# Mutating a minibinder against a bacterial nucleotidyltransferase

The target was a bacterial nucleotidyltransferase, or possibly one domain of it: MLYLTPLERALNRLKEGWTRYLAHPDDEQLRDGLIQRFEFTYELSHKTLKRFLEANSASPEEYDRMGFPDMIRSANEAGLLKSAWPQWSVFRKMRNLTSHTYNEATAKQVVATIPDFTAEAEFLLATLKERIA

The starting design was a 94-residue minibinder: EDLDEYKSKIVEVDGKKFKVSQLGDDIIVIDNENKLDGLSIPLPNGPARSFGSFNKKTGEISDLNISDYKIKEDKEEEAIELFKKVLKEFDKLN

Co-folded model of the target and the binder:
Amino acid sequence: MLYLTPLERALNRLKEGWTRYLAHPDDEQLRDGLIQRFEFTYELSHKTLKRFLEANSASPEEYDRMGFPDMIRSANEAGLLKSAWPQWSVFRKMRNLTSHTYNEATAKQVVATIPDFTAEAEFLLATLKERIA
Amino acid sequence: EDLDEYKSKIVEVDGKKFKVSQLGDDIIVIDNENKLDGLSIPLPNGPARSFGSFNKKTGEISDLNISDYKIKEDKEEEAIELFKKVLKEFDKLN
């Protein structure tokens, strides 16, 4: 069974964090919290996407060994994603940096990608809701 | 209306650090140090540094090593035991 509630909750908290951050852009605690919400939502977006592709595939075990670029290409071809691999490679790079965000410049880089990622996650969630309705 | 509280902690188990994050019933464990080499094989351009996830409502552990590596088939039980230790340590901090 594909569960969308976790992704929806995470996305709502990411958007809330963005709004609070914009009101106080010099607040390091709000910024760090926003980055943590990006990390969590990214993980749920990937996991939910993978589970959907596996559930709707004649050969679900293919996704156990599929590289991330190939998974993104498959999802884009299925109409589940707004963007293709080049944009998703940026999201992946920024997600990887969240384990090393002790630097202000790095934190600003991650934050700058959050609006684009949020739009992608919203598209994914809306599309998945439509496909499983 | 009460919203689910977001919780996040660094947990250390067997000399390894993991970032554990929770929202509602969903827990995600990130391998903060990439120290799973003995249990895993690398994946090309994986989605980034994740160990796995847990849902408190279903009790299911899932998505082991969907980051830069995948757990070896003969090491799955060991990985699950490590993951359970991480969850147990996370619970002690609540």
């Amino acid at each position: 069974m594909l569960y969308l509630t976790p992704l929806e909750r995470a996305l709502n908290r990411l958007k809330e964090g963005w709004t609070r951050y914009l009101a106080h852009p010099d607040d390091e605690q709000l910024r760090d919290g926003l980055i943590q919400r990006f990390e969590f939502t990214y993980e749920l977006s990937h996991k939910t996407l993978k589970r959907f592709l596996e559930a709707n595939s004649a050969s679900p075990e293919e996704y156990d060994r599929m590289g991330f670029p190939d998974m993104i290409r498959s999802a884009n071809e299925a109409g589940l994603l707004k963007s293709a691999w080049p944009q998703w490679s940026v999201f992946r790079k920024m997600r990887n940096l969240t384990s090393h965000t002790y630097n202000e410049a790095t934190a600003k880089q991650v934050v700058a990608t959050i609006p684009d990622f949020t739009a992608e996650a919203e598209f994914l969630l809306a599309t998945l809701k439509e496909r499983i309705a | 209306e009460d919203l689910d509280e977001y919780k996040s902690k660094i947990v250390e188990v067997d000399g390894k650090k993991f970032k554990v994050s929770q929202l509602g019933d969903d827990i995600i464990v990130i391998d903060n140090e990439n120290k799973l080499d003995g249990l895993s094989i690398p994946l090309p351009n994986g989605p980034a540094r994740s160990f796995g996830s847990f849902n408190k409502k279903t009790g299911e552990i899932s998505d082991l090593n969907i980051s830069d590596y995948k757990i070896k088939e003969d090491k799955e039980e060991e990985a699950i035991e490590l993951f359970k230790k991480v969850l147990k340590e996370f619970d002690k901090l609540n």

Nothing here was measured; every structure and every effect on binding was predicted.

The binder sat against a mostly helical surface. Its Y6, S21, L23 and I28 gathered around target F40, while its loop from N45 to S50 ran past target H46, P69, R92, R95 and N96. Binder D4, K19, D63 and D68 formed salt bridges with target R9, E39, R51 and R92, respectively. Each mutant was built on, and compared with, the working design, meaning the best one so far.

## 1. K19→R

With K19→R, the predicted association with the target deteriorated sharply. Binder K19, on strand 2, had rested against target E39 in a salt bridge. Arginine keeps the charge but ends in a broader, flatter group. The mutant could not be placed reliably, so its contacts offered no explanation, and it was set aside.

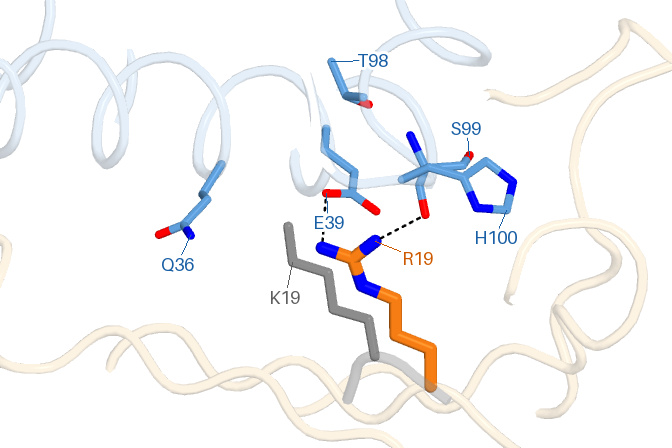
Binder K19→R, with the old side chain gray, the new one orange, and target Q36, E39, T98, S99 and H100 blue. The close-ups each come from a single predicted structure, whose polar contacts are dashed; a bond that most other predictions lack is treated as absent in the text.

## 2. S53→E

The modelled grip of the S53→E mutant loosened greatly. Binder S53, on strand 5, had only grazed target K47 and R51. Glutamate might seem suited to those positive neighbours, but no dependable binding arrangement emerged, perhaps because the longer side chain lacked room. Serine stayed.

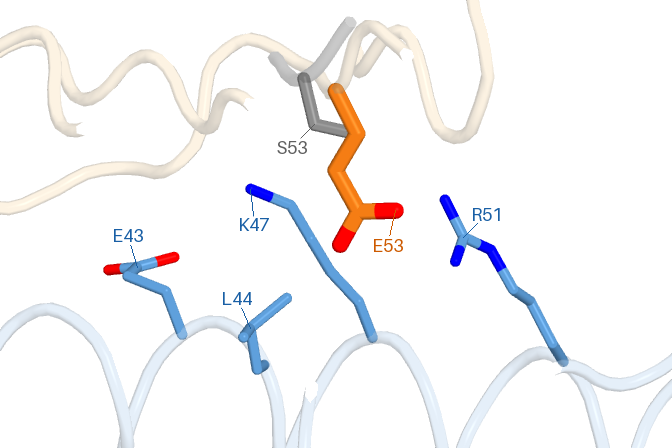
Binder S53→E laid onto the working design's pose, near target E43, L44, K47 and R51.

## 3. A48→I

Engineering in A48→I gave the target a looser predicted partner. Binder A48 had nestled against target R95 and N96 from the interface loop. The mutant's placement was uncertain, though a branched isoleucine could plausibly crowd a spot that suited a methyl group. The mutation was dropped.

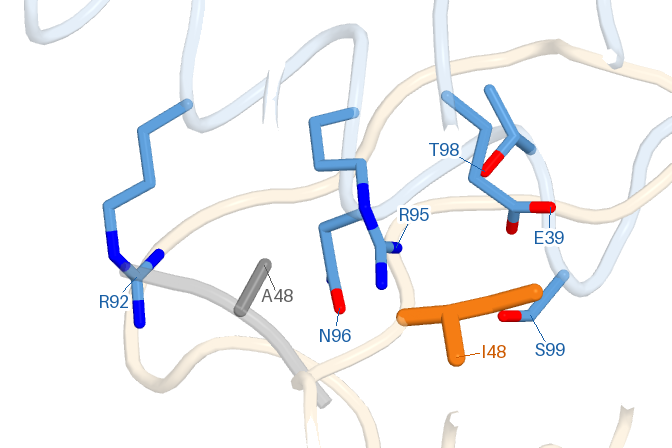
Binder A48→I overlaid on the working design's pose, beside target R92, R95 and N96.

## 4. G52→K

With G52→K, the computed association fell off steeply. Binder G52, on strand 5, had made only glancing contact with target K47. Lysine probably brought both bulk and a like charge too close to that residue, although there was no trustworthy pose to confirm it. Glycine was retained.

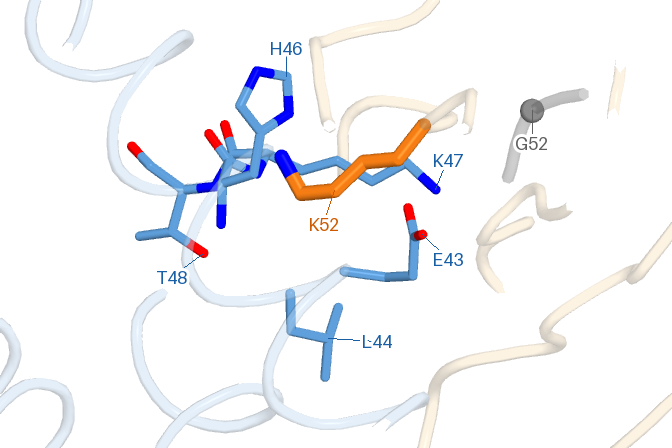
Binder G52→K laid onto the working design's pose, near target E43, L44 and K47.

## 5. S8→E

The S8→E mutant's predicted grip slackened severely. Binder S8, on strand 1, had just brushed target Q36. Glutamate may have been repelled by nearby target E39, but the mutant complex was too uncertain to tell. The working design was unchanged.

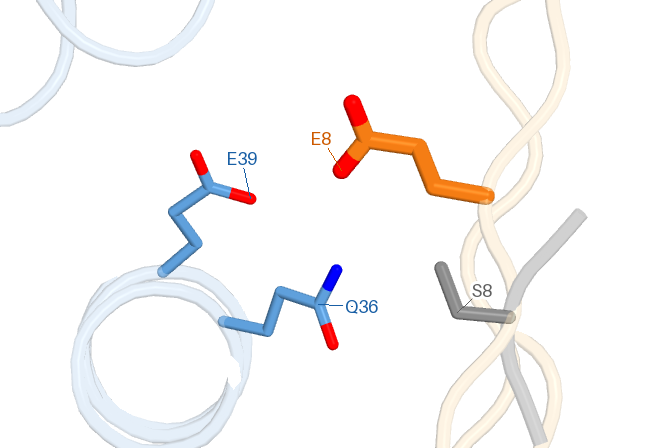
Binder S8→E with target Q36 and E39.

## 6. A48→E

Once A48→E was introduced, the binder was expected to be a looser partner. Alanine had lain against target R95 and N96, and glutamate could in principle have paired with the arginine. No convincing pose resulted. Together with isoleucine, this suggested that size mattered more than polarity, and alanine stayed.

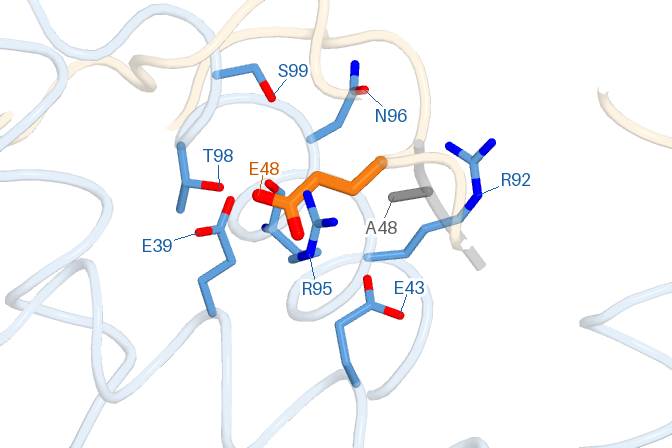
Binder A48→E overlaid on the working design's pose, among target E39, E43, R95 and N96.

## 7. G46→S

With G46→S, the modelled association weakened. The backbone of binder G46, in the interface loop, had hydrogen-bonded to target R92. Glycine allows backbone angles that are costly for other residues, so serine may have strained the turn. The mutant had no well-defined placement and was not kept.

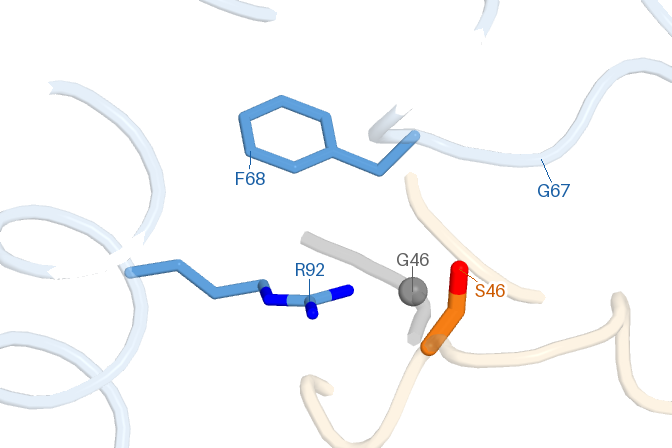
Binder G46→S beside target G67, F68 and R92.

## 8. D4→S

The computed grip of the D4→S mutant loosened drastically. Binder D4, in a loop near the N-terminus, had made a salt bridge to target R9 and a backbone hydrogen bond to target R13. Serine cannot supply the charge, a likely cause, though the new contacts could not be read reliably. Aspartate remained.

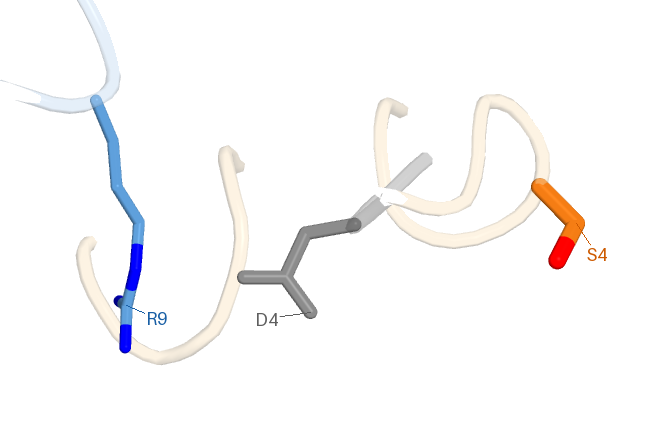
Binder D4→S laid onto the working design's pose, next to target R9.

## 9. N45→W

Building in N45→W left the target with a far looser predicted partner. Binder N45 had leaned on target P69 and hydrogen-bonded through its backbone to target R92. The large indole may not have fitted along this part of the loop, but no credible pose was available to check. Asparagine stayed.

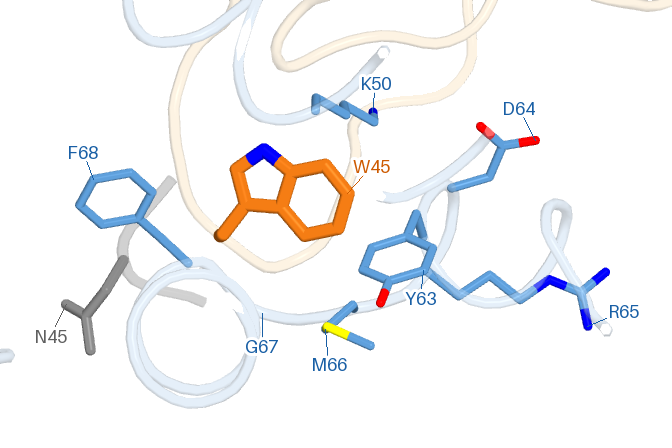
Binder N45→W near target K50 and the stretch from Y63 to F68.

## 10. G46→P

With G46→P, the predicted association declined. Proline restricts the backbone and removes its amide hydrogen, here at the binder position whose main chain had bonded to target R92. The mutant's placement was unresolved, but as with serine, the loop seemed to need glycine's freedom. The starting design remained the working design.

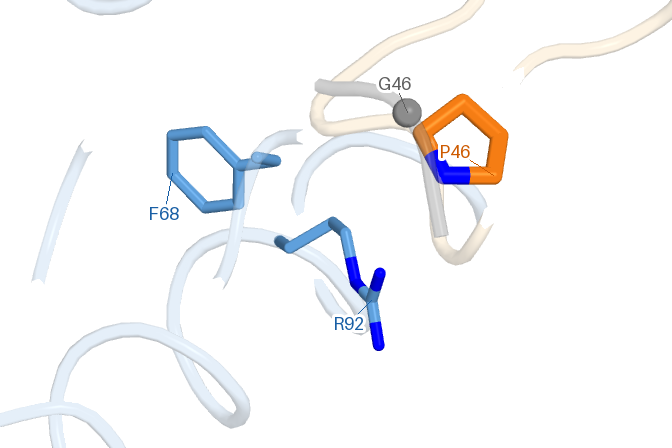
Binder G46→P with target F68 and R92.

## 11. Y6→F

The modelled grip of the Y6→F mutant tightened greatly. Binder Y6, in a loop, had touched target Q36 and F40 and hydrogen-bonded to the Q36 backbone. Phenylalanine gave up that bond, kept both neighbours and added target R37. Without the hydroxyl, which is costly to bury, the ring may have settled more comfortably.

Elsewhere, binder S8 closed against target Q36, binder K19 bonded to the backbone of target T98, and binder R49 traded a hydrogen bond with target H100 for a backbone one with target N96. Binder K70 also no longer lay near the like-charged target R65. This mutant became the working design.

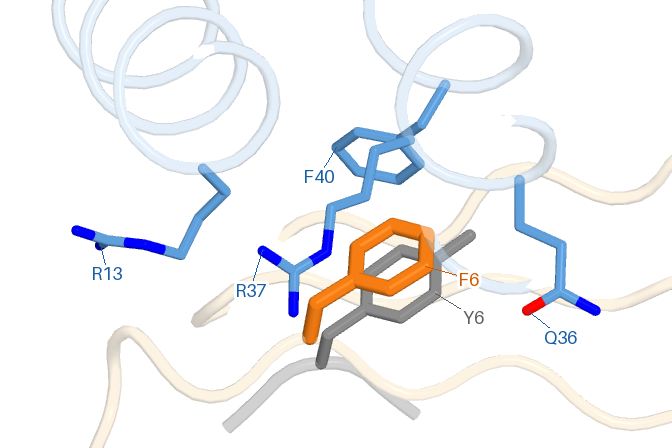
Binder Y6→F among target R13, Q36, R37 and F40.

## 12. P47→F

With P47→F engineered in, the binder was predicted to be a much looser partner. Binder P47 had fitted against target H46 and F68, its backbone bonded to target Y42. Phenylalanine met target R92 instead, and binder S8, K19 and I28 each lost a contact. New backbone bonds from binder N45 and I66 apparently did not compensate for unseating the loop, and proline was kept.

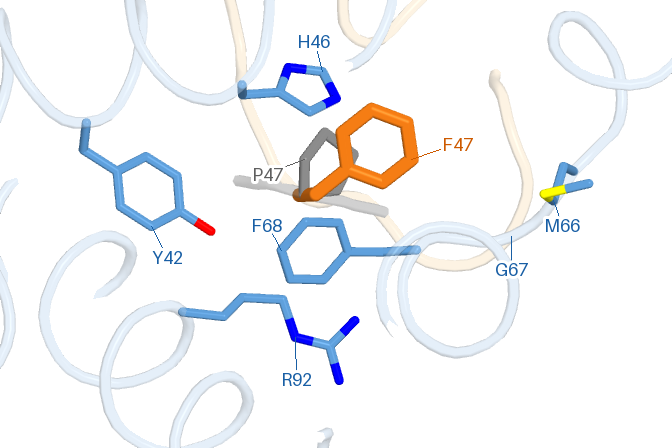
Binder P47→F with target Y42, H46, F68 and R92.

## 13. I28→V

With I28→V, the computed association seemed to hold. Binder I28, on strand 3, had contacted target F40, E43 and L44. Valine, one carbon smaller, reached F40 and E43 only, and binder S53 lost a hydrogen bond to target K47. The remaining packing apparently sufficed, but with no clear gain the working design kept isoleucine.

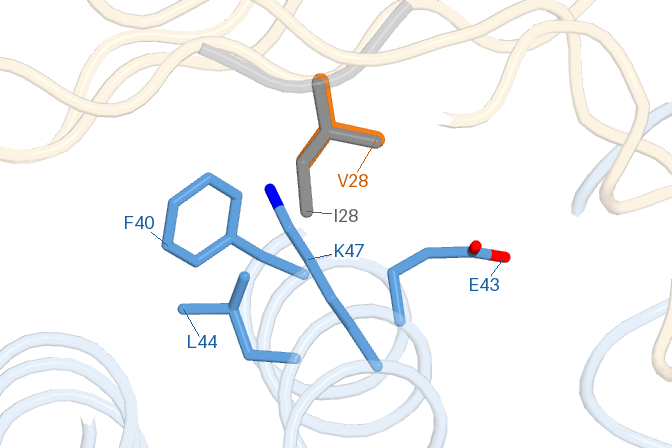
Binder I28→V beside target F40, E43, L44 and K47.

## 14. L23→F

The L23→F mutant's predicted grip loosened sharply. At this strand 2 position, leucine and phenylalanine both lay against target R9, A10, R13 and F40, so the contacts did not explain the loss. The rigid ring may have fitted the same hollow less well. Leucine stayed.

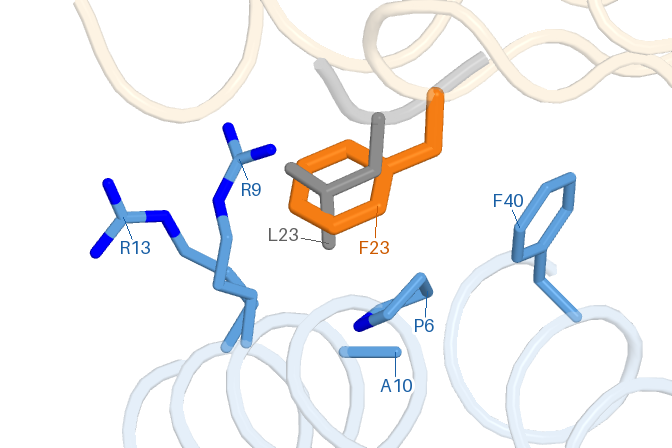
Binder L23→F among target P6, R9, A10, R13 and F40.

## 15. F6→I

Introducing F6→I gave the target a far looser partner in the prediction. Isoleucine still touched target R37 and F40 but not Q36. Binder K19 lost its bond to target T98, and binder I66 came away from target H46 and K50. Taken with tyrosine, this pointed to a preference for a flat, wholly nonpolar ring, and F6 was retained.

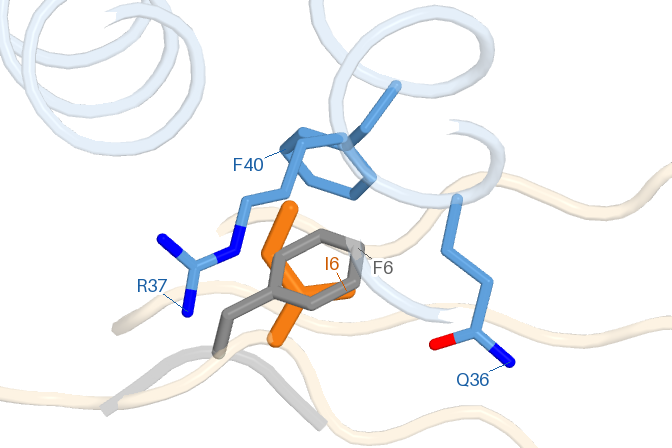
Binder F6→I with target Q36, R37 and F40.

## 16. G46→E

With G46→E, the modelled association deteriorated severely. Where glycine's backbone had bonded to target R92, glutamate scarcely reached that residue, despite their opposite charges. Binder N45 and P47 also lost backbone hydrogen bonds to target F68 and Y42, respectively. Replacing glycine again seemed to distort the loop, and the mutation was dropped.

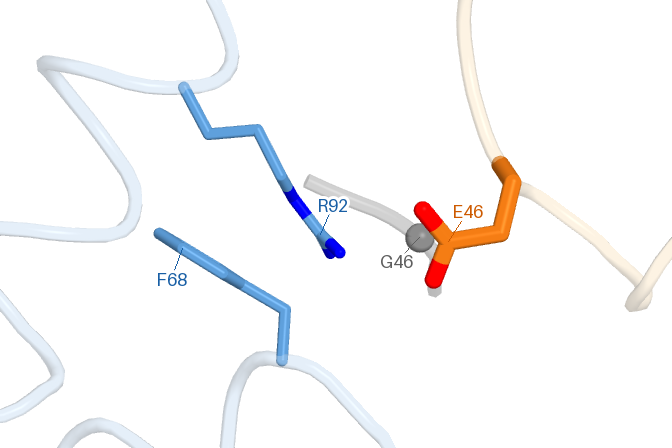
Binder G46→E near target F68 and R92.

## 17. A48→Q

The computed grip of the A48→Q mutant slackened. In the working design, binder A48 had rested on target R95, and glutamine added target Y42. However, binder P47 lost its bond to Y42, binder I30 left R95, and binder K19 lost target T98. The longer side chain probably gained its contact by displacing others, so alanine stayed.

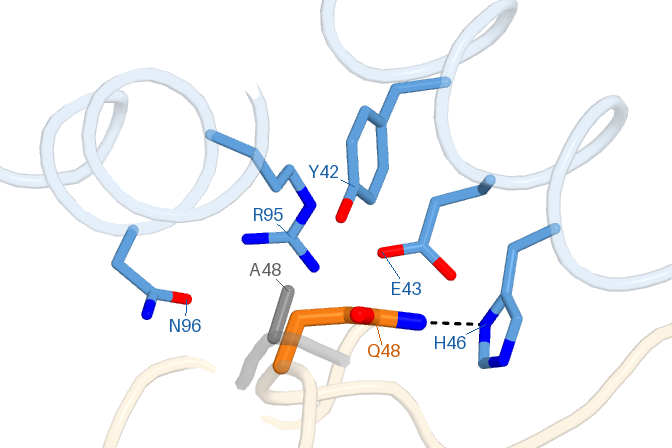
Binder A48→Q among target Y42, E43, H46, R95 and N96.

## 18. A48→V

With A48→V built in, the target was expected to find the binder a looser partner. Valine still met target R95, but binder I30 lost that contact, binder R49 lost its backbone bond to target N96, and binder I66 left target H46. Even this modest enlargement appeared too much, and it was not kept.

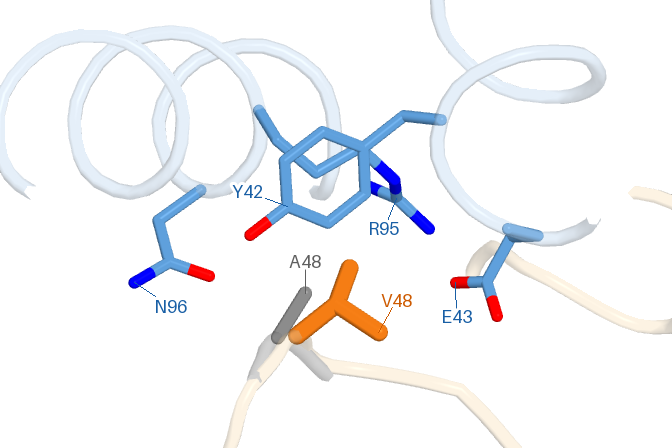
Binder A48→V beside target Y42, E43, R95 and N96.

## 19. K19→R

With K19→R, now made alongside F6, the predicted association improved. Lysine had formed a salt bridge with target E39 and a hydrogen bond to the backbone of target T98. Arginine gave up both and lay against target Q36, while binder R49 gained a hydrogen bond to target S99.

The same mutation had fared far worse in the starting design, which differed only at position 6. Since binder F6 also touched target Q36, it may have seated the binder so that arginine's flat end could use that surface. The mutation was carried forward.

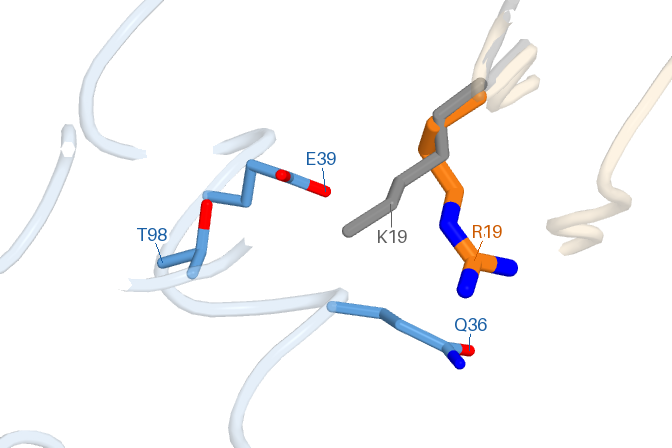
Binder K19→R with target Q36, E39 and T98.

## The final design

The best design carried Y6→F and K19→R. Its interface was modelled with confidence, and it was predicted to bind far better than the start.

Final sequence: EDLDEFKSKIVEVDGKKFRVSQLGDDIIVIDNENKLDGLSIPLPNGPARSFGSFNKKTGEISDLNISDYKIKEDKEEEAIELFKKVLKEFDKLN

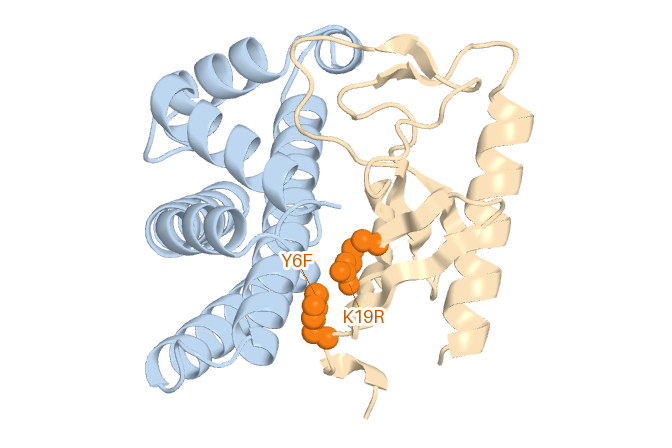
The whole final complex, with the target pale blue, the binder pale orange, and the side chains from Y6→F and K19→R as orange spheres.

## What this target wants from a binder

The predictions favored closely fitted nonpolar side chains around target F40: phenylalanine over tyrosine or isoleucine at binder position 6, leucine over phenylalanine at 23, and either isoleucine or valine at 28. Arginine was favored at binder position 19, against target Q36, but only with F6 present.

They also favored a compact binder loop from N45 to R49, whose backbone hydrogen-bonded to target Y42, F68, R92, R95 and N96. Asparagine at 45, glycine at 46, proline at 47 and alanine at 48 outranked every replacement tried. Near target R9 and R13, aspartate was preferred to serine at binder position 4. Binder D63 paired with target K47 and R51, though it was never varied.

The main thing to avoid, by these predictions, was added bulk in the loop. Long charged side chains at binder S8, G52 and S53 were also disfavored, at least in the starting design, even where the target offered an opposite charge nearby.